Researcher: The surface our minibinder covers is a largely helical patch, with adjoining loops, on the bacterial large ribosomal subunit protein uL22.

Target sequence: MEARAYLRNARIAPRKVQIVLDLIRNKPVDIALATLELTPKAASPMVAKLLKSAMANAENNHNMNKDDLYVSECFVCPGPIMKRVMPRAQGRAFRILKRTSHITLVVKEKE

Starting binder: GKYVAYPLDFGEGDKEYYLLRNKNSDEIIFMLIDLKKNEVYYRYADSYEDLEERFELFLEEVKKLQ

Modelled complex:
């Protein structure tokens, strides 16, 4: 029995998300939230918000006990690459590539 | 959050040690965030008694794992 939350097209590179996900994989949700709060990485706030969403889904949609949840699975996939064109005073256009991410969190009750 | 975090300074720049106090109960968590290994170690405690001794035991346990 599990509950999930997804974040698509997050404006952050997948590698930066992966580092944060590795800290919380298989951790109780209370430990995971505390870790995210104490870790000042770029992905930490959005992953914390997503984890809270997964916990709410578990409680509201599956009648699970929040005190018994842990992060059973978490992963990131590359999303679309955003291309930006910036004009220069010399007439030459300059491209900037911005990576995006699709993030999935899964929580389960402890056995 | 659910906890108030008290950072503990042991002079190890890549390792961050915390004592976390539950705002609404006697629950305490000893926590190490190892930034170099990208790992988190933790241990629950259910009272404030002998915290310094208990934390030292946590540190010894973590050193054996590393």
């Amino acid at each position: 029995m599990e509950a999930r939350a997804y974040l698509r097209n997050a404006r952050i590179a997948p590698r930066k998300v992966q580092i944060v996900l590795d800290l919380i994989r298989n951790k109780p949700v209370d430990i995971a939230l505390a870790t995210l709060e104490l870790t000042p990485k770029a992905a930490s706030p959005m992953v914390a918000k997503l984890l809270k969403s997964a916990m709410a889904n578990a409680e509201n949609n599956h009648n699970m006990n929040k005190d018994d949840l842990y992060v059973s699975e978490c992963f990131v996939c590359p999303g679309p690459i955003m291309k930006r064109v910036m004009p220069r005073a010399q007439g030459r256009a300059f491209r900037i590539l911005k990576r995006t991410s699709h993030i999935t969190l899964v929580v389960k009750e402890k056995e | 959050g659910k906890y108030v975090a008290y950072p503990l300074d042991f002079g190890e720049g890549d390792k961050e040690y915390y004592l976390l106090r539950n705002k609404n109960s006697d629950e305490i968590i000893f926590m190490l965030i190892d930034l170099k290994k990208n790992e988190v170690y933790y241990r629950y405690a259910d009272s404030y008694e002998d915290l310094e001794e208990r934390f030292e035991l946590f540190l010894e346990e973590v050193k054996k794992l590393q």

Modeller: The target offers hydrophobic Leu23, Ile31 and Leu38 beside charged Lys27 and Asp30, and the binder faces them with its strands. Every structure and effect here comes from computation, not measurement.

Researcher: Could I33L with V40E give the binder a tighter hold?

Modeller: No, a far looser predicted hold. Binder Ile33 rests on target Leu38, and binder Val40 on Leu23 and Thr35. The mutant has no reliable placement; a charge against Leu23 is plausibly costly.

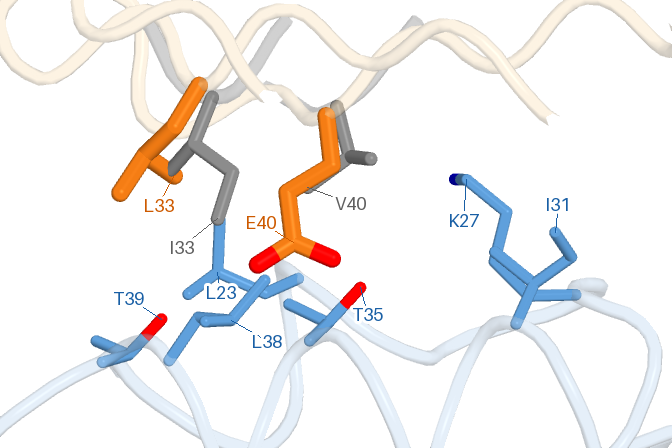
V40E and I33L, overlaid on the earlier pose near target Leu23, Thr35 and Leu38, with old side chains gray, new ones orange and target residues blue. These views use one predicted model apiece and draw its polar contacts as dashes; the description keeps to bonds found in a majority of the models.

Researcher: If I introduce Y18L, I33Y and N38Y, what happens to binding?

Modeller: Predicted binding decreases. Binder Tyr18 and Ile33 cover target Leu38, while binder Asn38 meets Leu23 and hydrogen-bonds to the Ile19 backbone. The new tyrosines may be too bulky, but the pose is uncertain.

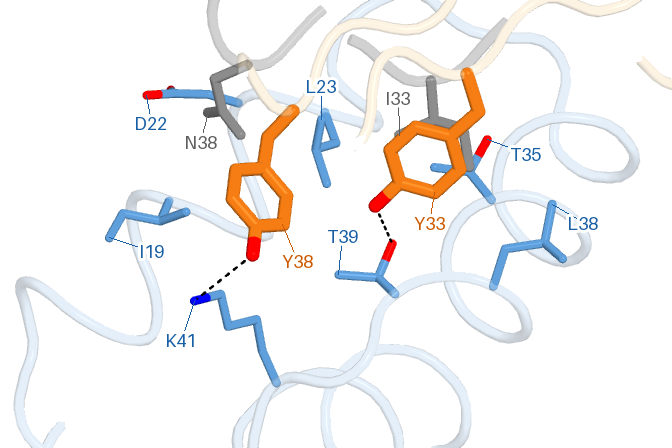
I33Y and N38Y near target Ile19, Leu23 and Leu38.

Researcher: Would N38F with Y42I bind better or worse than the incumbent?

Modeller: Worse, by prediction. Binder Tyr42 spans target Lys27, Pro28 and Ile31, a reach isoleucine probably lacks, and phenylalanine cannot make Asn38's side-chain hydrogen bond. No dependable pose emerges.

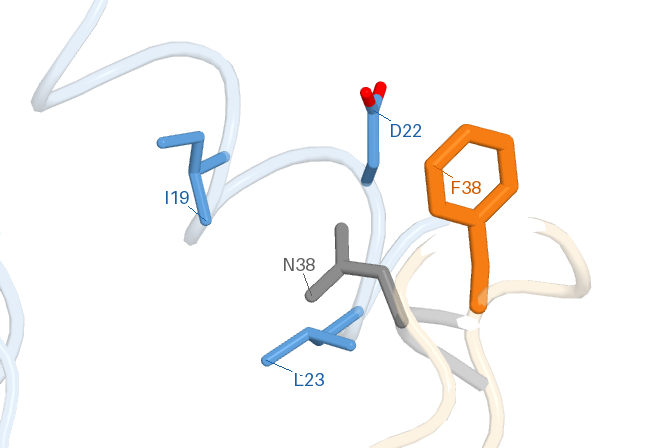
N38F beside target Ile19, Asp22 and Leu23.

Researcher: What do P7K and Y42L do to affinity?

Modeller: They lower predicted affinity. Binder Pro7 has no lasting target contact, so suspicion falls on losing Tyr42's broad ring, though the mutant's placement is unresolved.

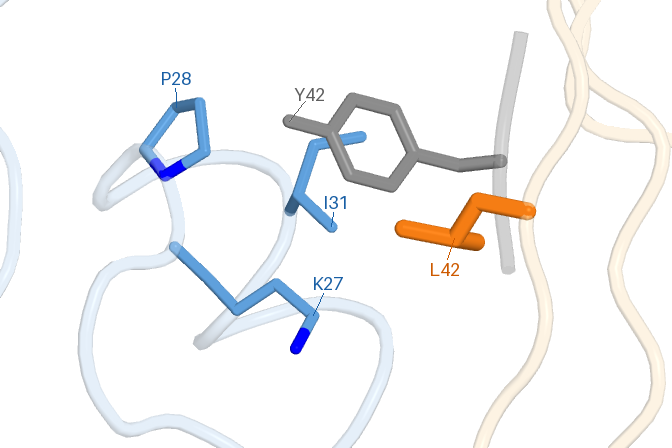
Y42L beside target Lys27, Pro28 and Ile31.

Researcher: How does the Y3R, Y42V mutant compare with the incumbent?

Modeller: It falls far short in predicted affinity. Binder Tyr3 only grazes target Asp30. Arginine could in principle pair there, but no clear pose forms, and valine likely covers too little of Tyr42's site.

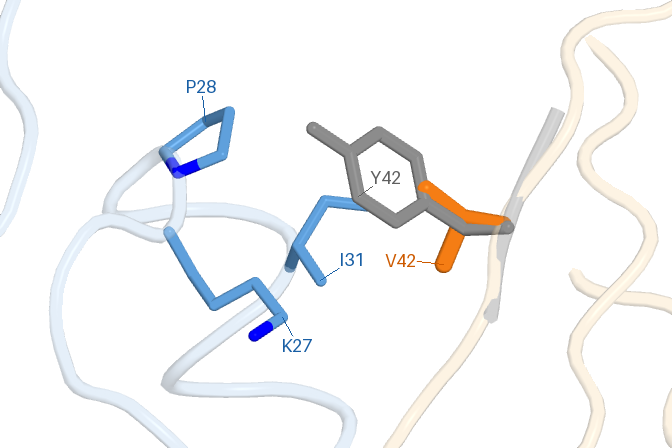
Y42V, overlaid on the earlier pose, with target Lys27, Pro28 and Ile31.

Researcher: Could A5P, G11N and Y48G tighten the hold?

Modeller: No, the modelled hold is looser. Of these binder residues, only Ala5 steadily contacts the target, at Leu38. The pose becomes uncertain, perhaps because proline disturbs the first strand.

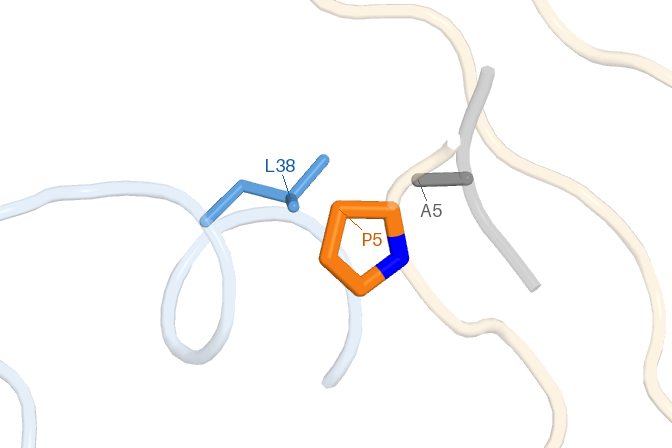
A5P beside target Leu38.

Researcher: What happens to binding with K2E and Y42R?

Modeller: Predicted binding drops sharply. Binder Lys2 forms a salt bridge with target Asp30. Glutamate would oppose that charge, and Arg42 would bring a positive charge toward target Lys27, although no trustworthy pose confirms either repulsion.

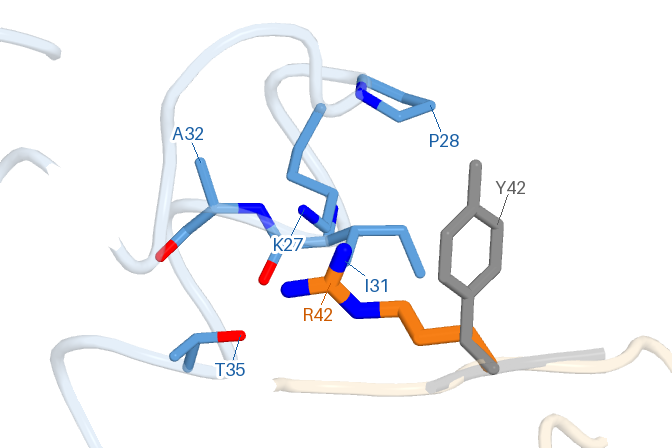
Y42R, overlaid on the earlier pose, near target Lys27, Pro28 and Ile31.

Researcher: Would I29V with L51V bind better or worse?

Modeller: Far better, as predicted, and this mutant becomes the incumbent. Binder Val29 keeps isoleucine's contact with target Ile31, and helix position 51 stays off the interface. Binder Tyr3 and Tyr44 gain hydrogen bonds to Asp30, although binder Glu27 comes near that like charge and Lys2 loses its packing there. The smaller side chains may let the sheet settle differently, but neither can be credited alone.

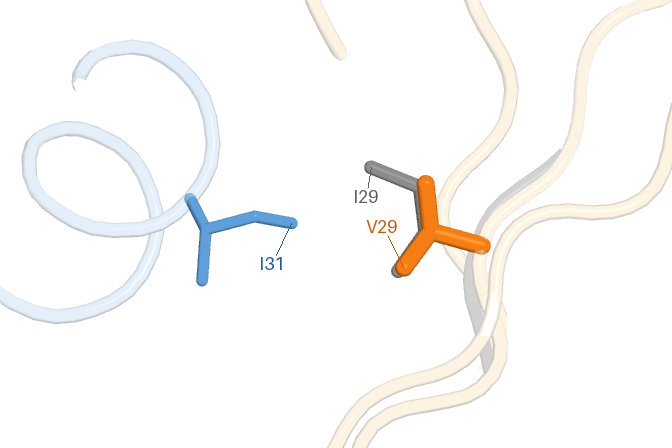
I29V beside target Ile31.

Researcher: What do N38R, E39Y and Y44K do to affinity?

Modeller: They greatly lower predicted affinity, leaving no credible pose. Binder Asn38 and, faintly, Glu39 meet target Leu23. Binder Tyr44 both bonds to Asp30 and covers Ile31, a double role lysine probably fills poorly.

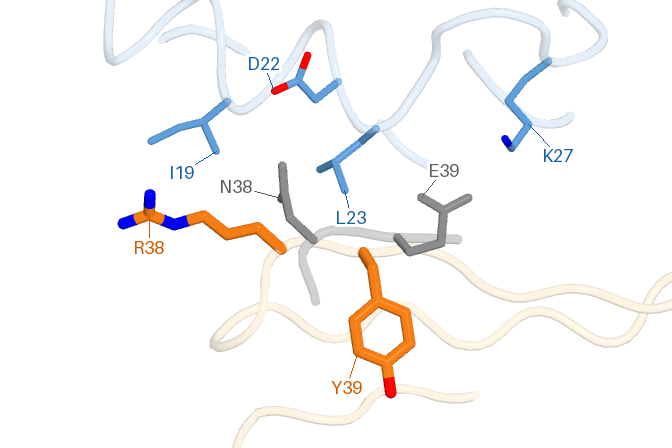
N38R and E39Y near target Ile19, Asp22, Leu23 and Lys27.

Researcher: How does N38S with Y42D compare?

Modeller: Its predicted affinity falls far short. Binder Ser38 trades the Ile19 bond and Leu23 contact for target Asp22. Binder Asp42 gains a salt bridge to Lys27 but gives up Pro28 and Ile31, and binder Met31 also leaves target Ile31. The charge pair apparently cannot repay the lost hydrophobic cover.

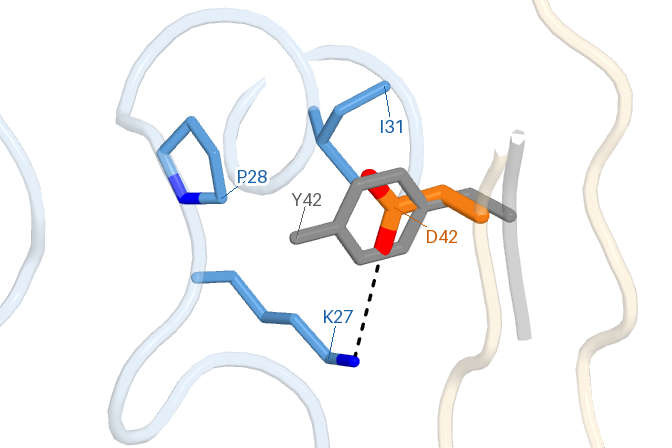
Y42D with target Lys27, Pro28 and Ile31.

Researcher: Could E16D, Y18R and V29E give a tighter hold?

Modeller: No, a much looser one is expected, and the placement is unclear. Binder Glu16 only brushes target Leu38, but Tyr18 lies against it and Val29 against Ile31. Charges probably suit neither hydrophobic contact.

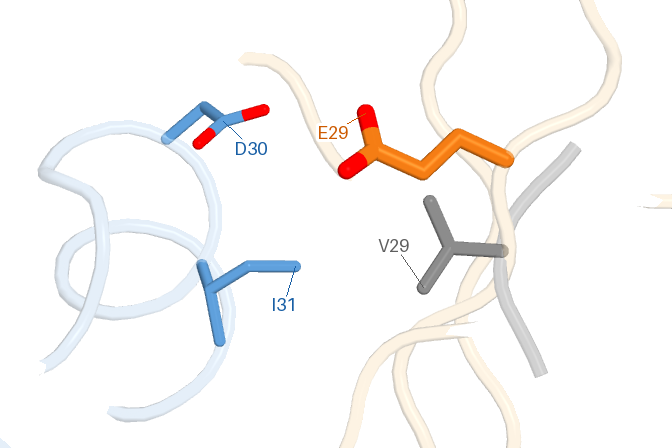
V29E, overlaid on the earlier pose, near target Asp30 and Ile31.

Researcher: What happens if I introduce G1D and Y3P?

Modeller: Computed binding decreases steeply. Binder position 1 loses its faint contact with target Glu37. Proline cannot make Tyr3's hydrogen bond and hardly reaches Asp30, and binder Lys2's salt bridge goes too. Weaker anchoring at Asp30 is a likely cause.

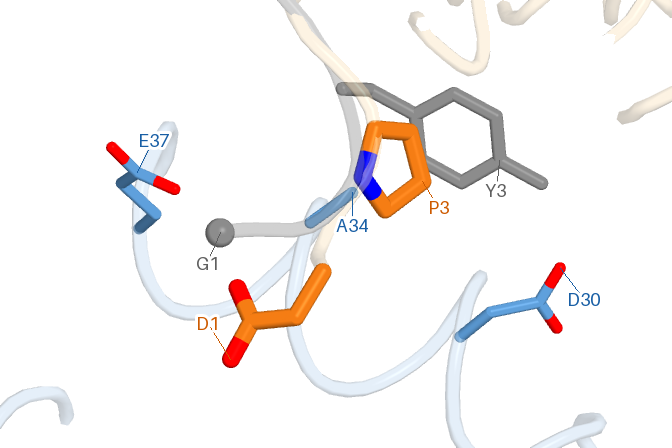
G1D and Y3P near target Asp30, Ala34 and Glu37.

Researcher: Would M31L with N38G bind better or worse?

Modeller: Better in the prediction, so both edits join the incumbent. Binder Leu31 swaps methionine's packing against target Ile31 for light contact with Ile31, Thr35 and Leu38. Binder Gly38 gives up the Ile19 bond and skims Asp22 and Leu23. Meanwhile, binder Val40 gains Lys27, and Glu27 moves away from Asp30. Those indirect changes may outweigh the losses.

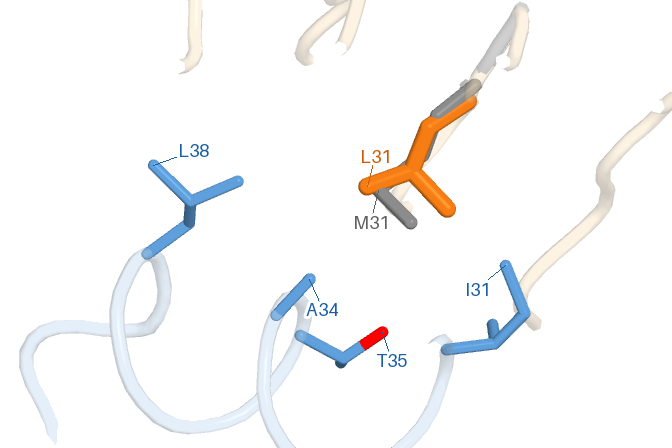
M31L among target Ile31, Ala34, Thr35 and Leu38.

Researcher: What do K2Y and V40L do to affinity?

Modeller: They lower predicted affinity substantially. Binder Tyr2 replaces the Asp30 salt bridge with a hydrogen bond and packing, and Leu40 adds target Thr35 to Leu23 and Lys27. However, binder Tyr3 loses Asp30 and Ala5 loses Leu38, suggesting that the added bulk displaces the first strand.

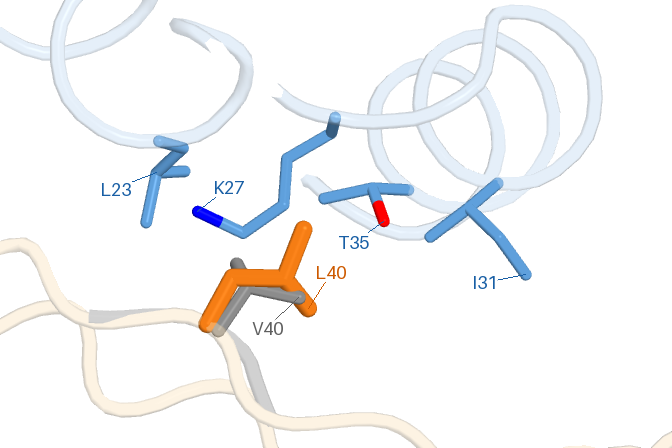
V40L among target Leu23, Lys27, Ile31 and Thr35.

Researcher: How does the Y3E, V40Q mutant compare?

Modeller: It falls well below the incumbent in predicted affinity, with no settled pose. Binder Glu3 would face target Asp30 with a like charge instead of a hydrogen-bonding ring, and Gln40 would put a polar group where valine meets Leu23 and Lys27.

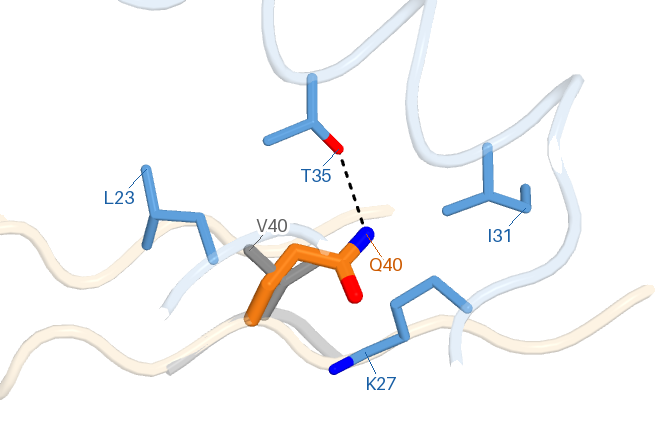
V40Q among target Leu23, Lys27, Ile31 and Thr35.

Researcher: Could A5K, E39Q and L59K tighten the hold?

Modeller: Yes, the predicted hold is tighter, and this mutant is the new incumbent. Binder Lys5 touches target Leu38 less than alanine does, Gln39 still just grazes Leu23, and position 59 remains off the interface. Binder Leu20 gains Leu38, and Gly1's backbone bonds to Glu37. Those gains may help, but Lys2's salt bridge disappears and Glu27 nears Asp30 again, so contacts explain this only partly.

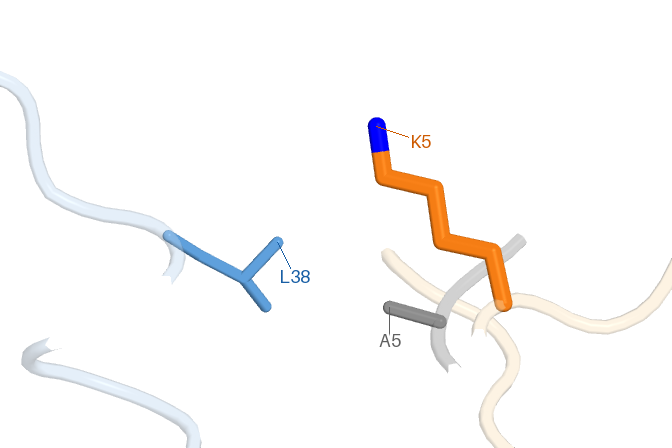
A5K beside target Leu38.

Researcher: What happens to binding with L20Y and Y44W?

Modeller: Predicted binding falls a long way. Binder Tyr20 keeps leucine's contact with target Leu38. Trp44 keeps Ile31 but loses Asp30, and Gly1's bond to Glu37 goes. The missing Tyr44 hydroxyl is a plausible culprit.

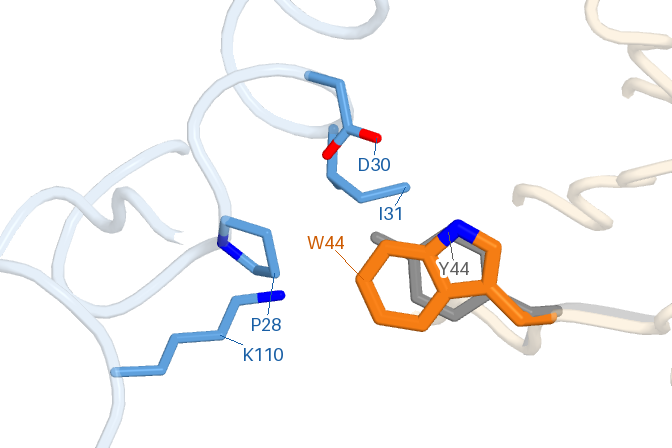
Y44W near target Pro28, Asp30, Ile31 and Lys110.

Researcher: Would I33V, G38N and Y44Q bind better or worse?

Modeller: Far worse, by prediction, with an uncertain pose. Valine shortens binder Ile33's reach toward target Thr35 and Leu38, asparagine returns near Leu23, and glutamine lacks Tyr44's ring for covering Ile31. Any of them could contribute.

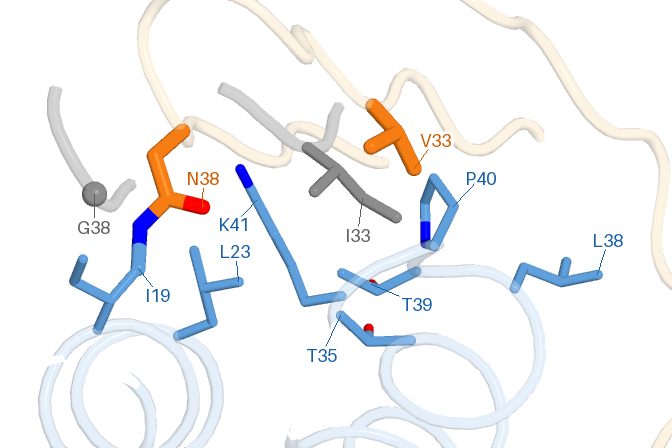
I33V and G38N near target Ile19, Leu23, Thr35 and Leu38.

Researcher: What do I33Y and Y44F do to affinity?

Modeller: They markedly lower predicted affinity. Binder Tyr33 only skims target Leu38, Thr39 and Pro40, where isoleucine sits firmly on Thr35 and Leu38. Phe44 retains Ile31 but cannot bond to Asp30. Binder Tyr3's bond and Leu20's contact also vanish, and new salt bridges from Lys2 to Asp30 and Asp67 apparently fail to compensate.

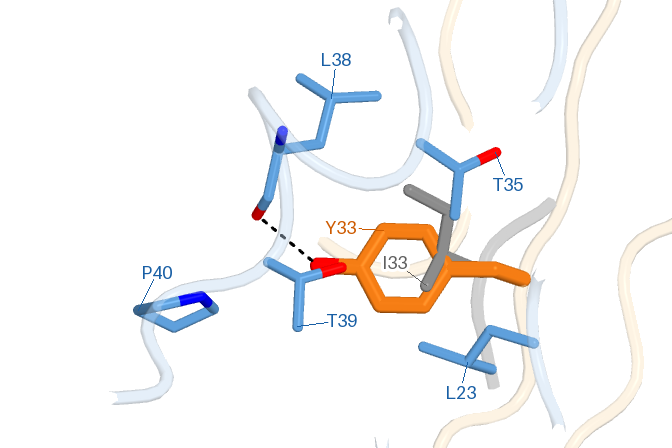
I33Y near target Thr35, Leu38, Thr39 and Pro40.

Researcher: Which design is best overall?

Modeller: The one carrying A5K, I29V, M31L, N38G, E39Q, L51V and L59K. It has a confidently modelled interface and is predicted to bind far better than the start.

Final binder: GKYVKYPLDFGEGDKEYYLLRNKNSDEIVFLLIDLKKGQVYYRYADSYEDVEERFELFKEEVKKLQ

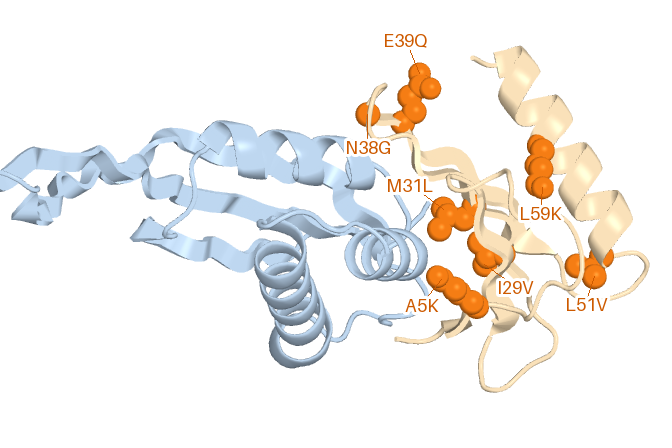
The final complex, with the target pale blue, the binder pale orange and side chains changed from the start as orange spheres.

Researcher: What does this target want from a binder?

Modeller: The predictions favor close hydrophobic cover edged with hydrogen bonds, though the edits come in groups and individual roles are inferred. Binder Tyr42 supplies a broad ring across target Lys27, Pro28 and Ile31. Binder Tyr3 and Tyr44 supply hydroxyls for Asp30, with Tyr44 also covering Ile31.

Compact, branched side chains suit the neighboring sites: binder Val29 on target Ile31, Val40 on Leu23 and Lys27, and Ile33 on Thr35 and Leu38. Binder Tyr18 and Leu20 add cover on Leu38, and Leu35 on Leu23. At binder position 38, glycine appears in an improved design, while bulky residues appear only in weaker ones.

The predictions argue against replacing Tyr3, Tyr42 or Tyr44, placing charged groups at binder positions 18, 29 or 40, enlarging 33 or 40, putting proline in the first strand, and trading hydrophobic cover for a salt bridge.